# Designing a minibinder for Anaerostipes RNA polymerase

The target was RNA polymerase from Anaerostipes, possibly just one domain of it.

Target sequence: MRKKKEEYFQKLYEETYDELLRYVSKLYWYDAAMVEDILQETYLILYRKITEVMRHENPTGWIKMTAKYVTYHVLERNHAVEEILSQYQADTAVSPEKLLDEYEDLRKFLTEKELKLIRRYYEEGYSLDELAQEYRISKPALKMRIHRVVKKIRRGIAVCLIFS

Starting binder: MTKEEIQEAVFAEFRVLDPVYDRIQDEIYARIDRTSSPESKARLERLAVQNAAIKIRLSLSIVNRHLRAAQ

The two are predicted to dock like this:
Amino acid sequence: MRKKKEEYFQKLYEETYDELLRYVSKLYWYDAAMVEDILQETYLILYRKITEVMRHENPTGWIKMTAKYVTYHVLERNHAVEEILSQYQADTAVSPEKLLDEYEDLRKFLTEKELKLIRRYYEEGYSLDELAQEYRISKPALKMRIHRVVKKIRRGIAVCLIFS
Amino acid sequence: MTKEEIQEAVFAEFRVLDPVYDRIQDEIYARIDRTSSPESKARLERLAVQNAAIKIRLSLSIVNRHLRAAQ
């Protein structure tokens, strides 16, 4: 029984590795070094669950689904969070407010209320709890407003640079 | 390439990148909600701010790369 499980795992690994490498690389394109870590985690999960997979009607589909979940959960681990924090430390001289000041035309895409919200959150350092209480809205509603403003800023910057 | 074609290429890349950073942002917010320590909560709030700022800077890098390639 144990020998048969090991043989099945090795066969499935050899049959799927190249396809999963391409698939995970497509999902996680900006850090090729992490793609191997994602594949390793995926095959560790396969090894632990090999009995379940041996009974599965679509083993290749099972592995692809697992690779997808591992890819998204790699972003959840402190590694992805630490990568973002490291980028911020490398660019410590520039604040979000200074970026907005450099692109004065960008202010034309935002309402006064949106500008005030982004300044209070990014420049003045108010917490989500403080702003939600002040504006008398739920935290999910506040998060959505901030998300929409950031999206407007990104698209506005692109339009300003391309069409200038 | 026309300016409209450059814009389409940039926005196509944004559509690929956005779900990655949106998920990271959502996970930071989820950690804030389940963290009881005021000090840890404040640190996570700073991380949420930093993630948004990094996303804006990456957008600038993407735009500049496409503008250089079109010249």

The structures and binding effects you will meet here are a model's predictions, and none was measured in an experiment.

## Trial 1: Val16Ile/Asp18Trp

We began in the binder's first helix, where Val16 had no steady partner and Asp18 formed a salt bridge with the target's Arg154. With Val16Ile/Asp18Trp, the binder was much less likely to bind, by the model.

No reliable pose emerged. Trading a charge pair for a bulky, neutral ring may have been the problem, but the substitutions came together, so we could not separate them. We kept the starting design.

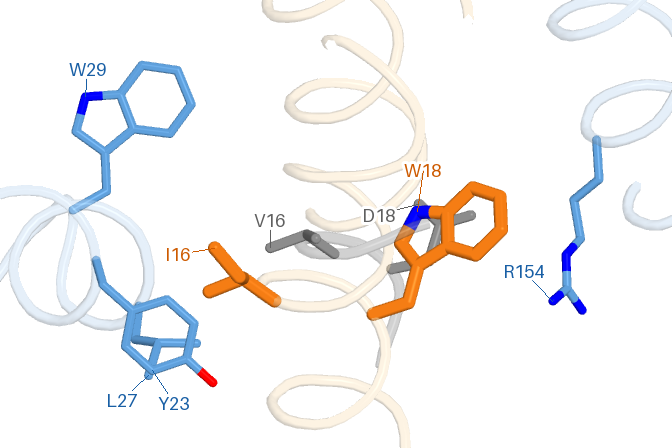
Val16Ile/Asp18Trp near the target's Leu27, Trp29 and Arg154, with old side chains gray, new ones orange and target residues blue. These views use one predicted model apiece and draw its polar contacts as dashes; the discussion ignores those that don't recur across predictions.

## Trial 2: Leu47Trp/Ala53Tyr/Ile56Asp

In the binder's second helix, Leu47 rested on the target's Leu85, Ala53 grazed its Pro96, and Ile56 packed against its Leu99 and Ile153. The model made Leu47Trp/Ala53Tyr/Ile56Asp far less likely to bind than the start.

It could not place this variant with confidence. Aspartate may have put a charge among hydrophobic side chains, and either large ring may have lacked room.

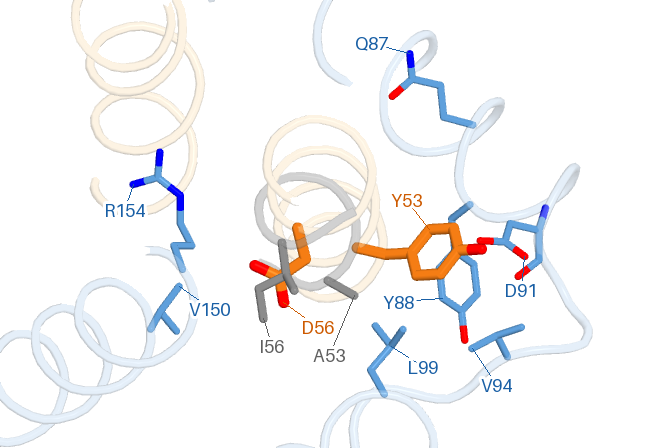
Ala53Tyr and Ile56Asp with the target's Tyr88, Val94, Leu99 and Val150.

## Trial 3: Val16Pro/Arg23Asp/Ser59Val

Next came Val16Pro/Arg23Asp/Ser59Val. The binder's Val16 had no regular contact, Arg23 lay against the target's Tyr72, and Ser59 hydrogen-bonded to the target's Arg154. Binding became much less likely in the model.

Again there was no trustworthy pose, and there were several suspects. Proline disturbs helices, aspartate reverses arginine's charge, and valine lacks serine's hydroxyl.

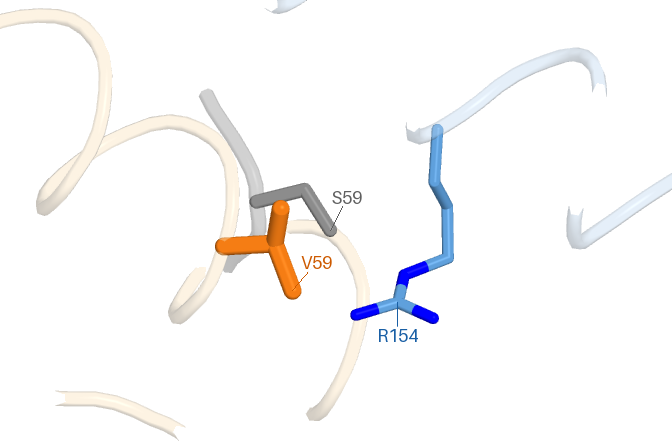
Ser59Val beside the target's Arg154.

## Trial 4: Pro19Val/Arg23Leu

In the first helix, Pro19 had no lasting contact with the target, while Arg23 leaned on the target's Tyr72. Pro19Val/Arg23Leu was more likely to bind, by the model, and became the running best.

Both new side chains packed on the target's Leu27. The binder's Leu23 also kept the Tyr72 contact and added a hydrogen bond to it involving the backbone. Farther away, the binder's Lys41 gained a salt bridge to the target's Asp129. Added hydrophobic packing or a more regular helix without proline could explain the gain, though neither substitution was tested alone.

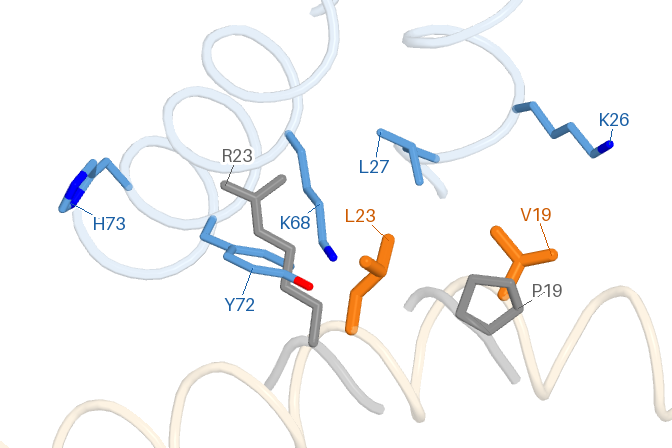
Pro19Val/Arg23Leu near the target's Lys26, Leu27 and Tyr72.

## Trial 5: Phe11Leu/Leu23Arg/Glu27Ala

The binder's Phe11 sat against the target's Arg155, its Leu23 against Leu27 and Tyr72, and its Glu27 against Tyr72. After Phe11Leu/Leu23Arg/Glu27Ala, the model judged binding less likely than for the running best.

Leu11 still reached the target's Arg155, Arg23 traded the leucine's contacts for a salt bridge with the target's Glu76, and Ala27 only brushed the target's Val81. Perhaps lost packing outweighed the new charge pair. We dropped all three.

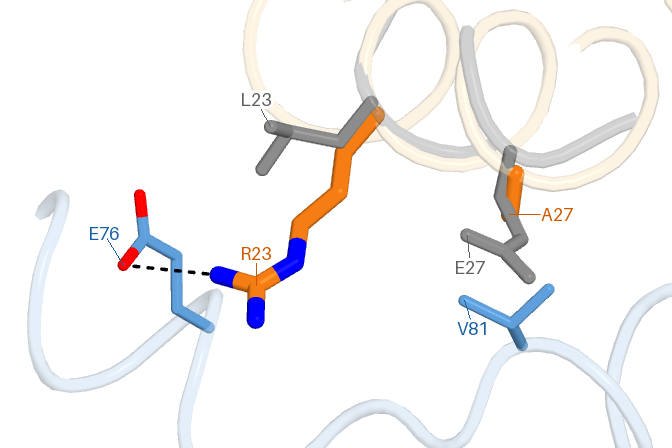
Leu23Arg and Glu27Ala with the target's Glu76 and Val81.

## Trial 6: Ala52Thr

Ala52, in the binder's second helix, packed against the target's Tyr122. Ala52Thr gave a design the model considered more likely to bind, and we carried it forward.

Threonine hydrogen-bonded to the target's Tyr122 and packed on both that residue and Val150. Think of its side chain as offering a hydroxyl and a methyl, which plausibly suited a site that was partly polar and partly hydrophobic. The pose also shifted, bringing the binder's Ile56 onto the target's Val94, so the benefit may not have been entirely local.

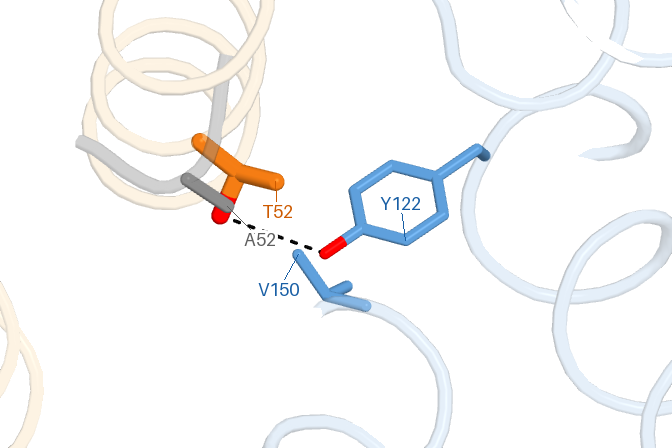
Ala52Thr with the target's Tyr122 and Val150.

## Trial 7: Val49Lys/Leu60Ser

Along that same helix, Val49 lay on the target's Tyr121 and Tyr122, and Leu60 on the target's Ile157. By the model, Val49Lys/Leu60Ser left the binder far less likely to bind.

No convincing pose was found. Each substitution replaced a hydrophobic contact with a charged or polar group, so either could have been responsible. The running best stood.

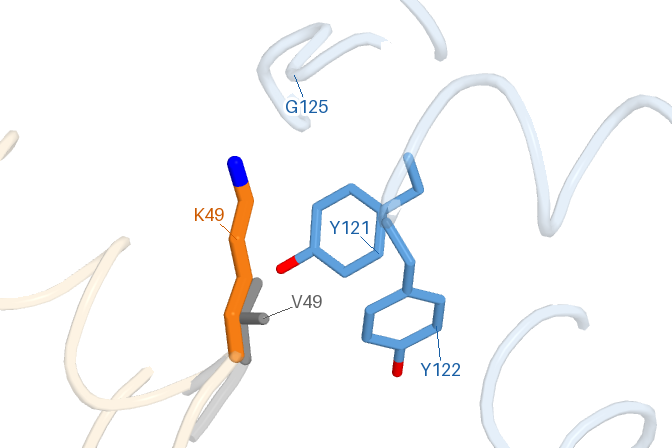
Val49Lys beside the target's Tyr121 and Tyr122.

## Trial 8: Leu23Arg/Arg31Ala/Ala53Gly

In the shifted pose, the binder's Leu23 had no steady partner, nor did Arg31, and Ala53 just skimmed the target's Val94. Leu23Arg/Arg31Ala/Ala53Gly made binding more likely, according to the model, and this became our running best.

Arg23 packed on the target's Tyr72, while Ala31 stayed out of contact. Gly53 formed a backbone-to-backbone hydrogen bond with the target's Val94. The pose moved again, and the binder's Arg57 bonded to the backbone of the target's Thr92. Removing a methyl may have let the helix approach this target loop, though glycine's share of the gain was not isolated. Notice that Leu23Arg had also appeared in trial 5, with different company and the opposite result.

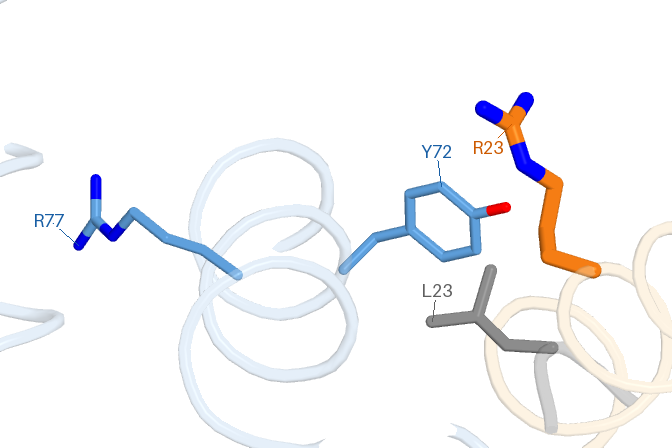
Leu23Arg near the target's Tyr72 and Arg77.

## Trial 9: Phe14Tyr

Phe14, in the binder's first helix, packed on the target's Arg154 and Ala158. Phe14Tyr added just a hydroxyl. The variant was much less likely to bind, by the model.

It yielded no dependable pose, so the reason was an inference: the ring may have sat too snugly to accommodate an extra polar group. Phenylalanine stayed.

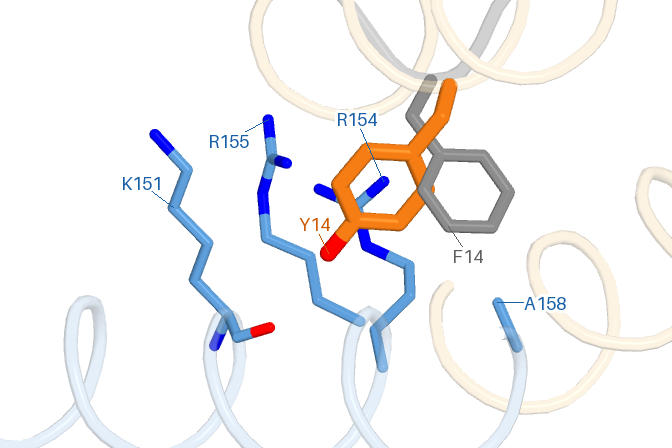
Phe14Tyr among the target's Lys151, Arg154, Arg155 and Ala158.

## Trial 10: Glu13Gln/Val16Leu

Nearby, the binder's Glu13 touched the target's Lys26, and its Val16 now touched the target's Leu27. The model found Glu13Gln/Val16Leu about as likely to bind as the running best.

Neither new residue held a steady contact, suggesting that the old ones had contributed little. We did not adopt the pair.

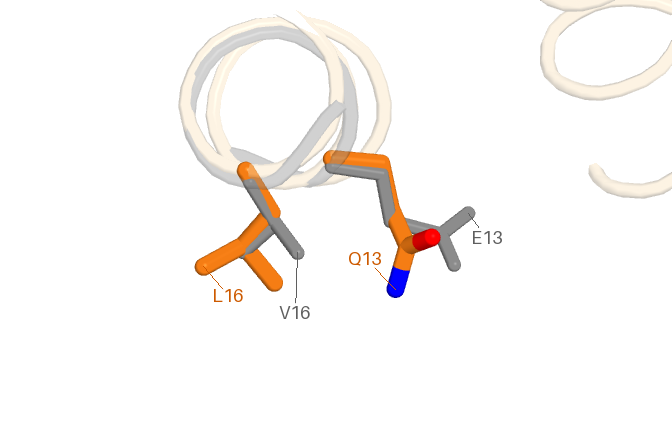
Glu13Gln/Val16Leu, with no target residue close enough to be drawn.

## Trial 11: Asp18Met/Arg23Lys

The binder's Asp18 still paired with the target's Arg154, and its Arg23 lay on the target's Tyr72. With Asp18Met/Arg23Lys, the modelled likelihood of binding fell sharply.

There was no reliable pose to inspect. Lysine preserved the positive charge, whereas methionine could not form the salt bridge. Together with trial 1, that pointed toward Asp18, although it was never changed alone.

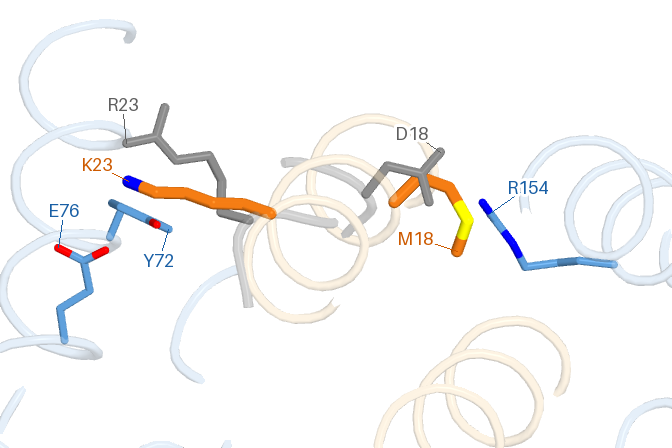
Asp18Met/Arg23Lys with the target's Tyr72, Glu76 and Arg154.

## Trial 12: Lys55Gln

Lys55, in the binder's second helix, held a positive charge close to the target's positive Arg154. Lys55Gln was neither noticeably more nor less likely to bind, by the model.

Glutamine packed on that arginine, and the binder's Ser59 regained its hydrogen bond to it. But other contacts went, including the hydrogen bond from the binder's Asp22 to the target's His147. Gains and losses may have cancelled, and we kept lysine.

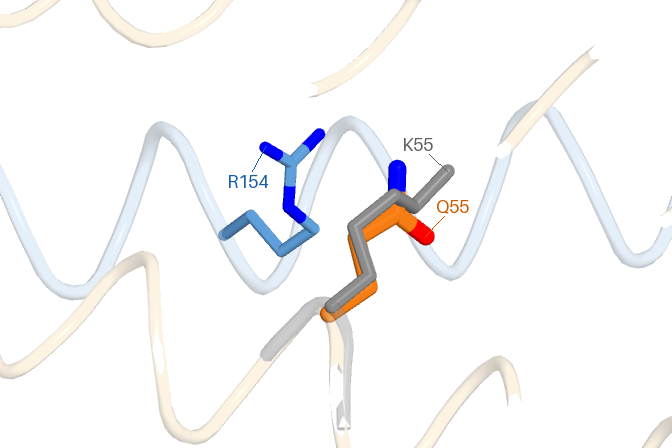
Lys55Gln beside the target's Arg154.

## Trial 13: Glu27Trp

Another like-charge pair lay on the first helix, where the binder's Glu27 pressed against the target's Glu76. Glu27Trp came out of the model less likely to bind.

Tryptophan packed on the target's Leu75, Val81 and Ile84, but the pose shifted. The binder's Gly53 and Ile56 lost their hold on the target's Val94, and its Glu45 left the target's Leu128. Accommodating the ring may have cost more along the second helix than it gained locally. Glutamate stayed.

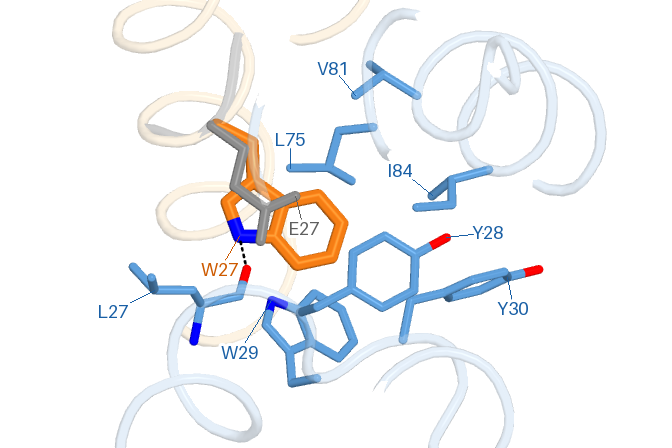
Glu27Trp near the target's Leu75, Val81 and Ile84.

## Trial 14: Val16Ala

Val16Ala shortened the binder side chain that touched the target's Leu27. By the model, the likelihood of binding was essentially unchanged.

Alanine made no steady contact. With leucine also tolerated here, the position seemed to matter little for packing, which cast further suspicion on Asp18Trp in trial 1. The running best kept valine.

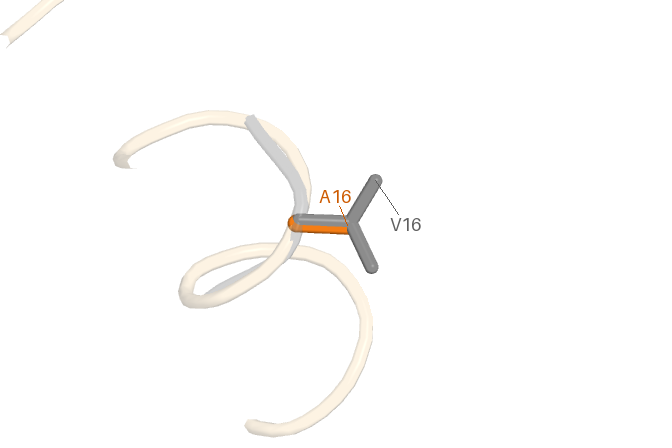
Val16Ala, with no target residue near enough to show.

## Trial 15: Asp22Val/Arg57Glu

The binder's Asp22 hydrogen-bonded to the target's His147. Its Arg57 bonded to the backbone of the target's Thr92 and packed on Thr92 and Val94. The model rated Asp22Val/Arg57Glu far less likely to bind.

Val22 scarcely reached the histidine, and Glu57 bonded instead to the backbone of the target's Val94. The pose shifted, and the binder's Gly53 lost its own bond to that valine. Losing the histidine bond, rearranging the loop contacts, or both could have caused the drop. We kept neither substitution.

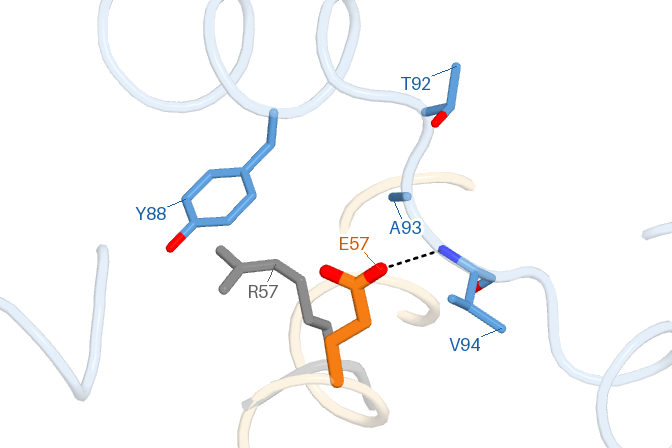
Arg57Glu beside the target's Thr92, Ala93 and Val94.

## Trial 16: Val63Ser

Toward the end of the binder's second helix, Val63 packed against the target's Ala158 and Leu161. Val63Ser made the design much less likely to bind, by the model.

Serine kept the Ala158 contact but lost Leu161, and distant contacts went too, including the salt bridge from the binder's Lys41 to the target's Asp129. A small polar side chain probably covered this hydrophobic patch poorly. Valine stayed.

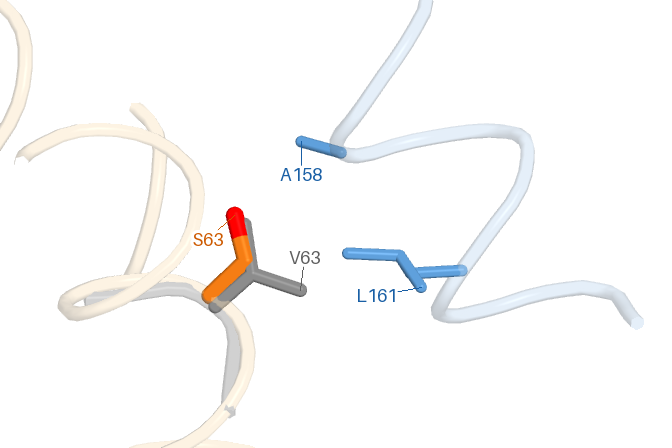
Val63Ser with the target's Ala158 and Leu161.

## The final design

The overall best came from trial 8. It carried Pro19Val/Arg31Ala/Ala52Thr/Ala53Gly, with position 23 back at its original arginine. By the model, it was far more likely to bind than the start, and its interface was predicted with confidence.

Final binder: MTKEEIQEAVFAEFRVLDVVYDRIQDEIYAAIDRTSSPESKARLERLAVQNTGIKIRLSLSIVNRHLRAAQ

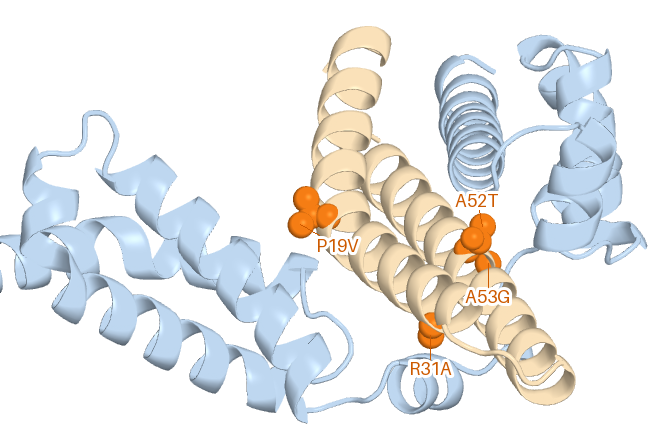
The whole final complex, with the target pale blue, the binder pale orange and side chains that differ from the start as orange spheres.

## What this target wanted

So what should you take away? The clearest evidence came from single substitutions. The predictions favored phenylalanine at binder position 14 and hydrophobic valine at 63, both against the target helix carrying Ala158, and adding a hydroxyl group at either was costly. At binder position 52, they favored threonine, whose hydroxyl had a partner in the target's Tyr122.

Grouped substitutions gave less certain support to an acid at binder position 18, facing the target's Arg154, and to hydrophobic side chains at 47, 49, 56 and 60. They also favored glycine at 53 and arginine at 57 against the target's Thr92 to Val94 loop, and aspartate at 22 by the target's His147. Binder position 16 tolerated alanine or leucine, while the preference at 23 was never isolated.

The predictions argued against putting polar or charged groups on the hydrophobic contacts, and against a bulky ring at binder position 27. Simply removing a like-charge pair, there or at 55, brought no predicted gain.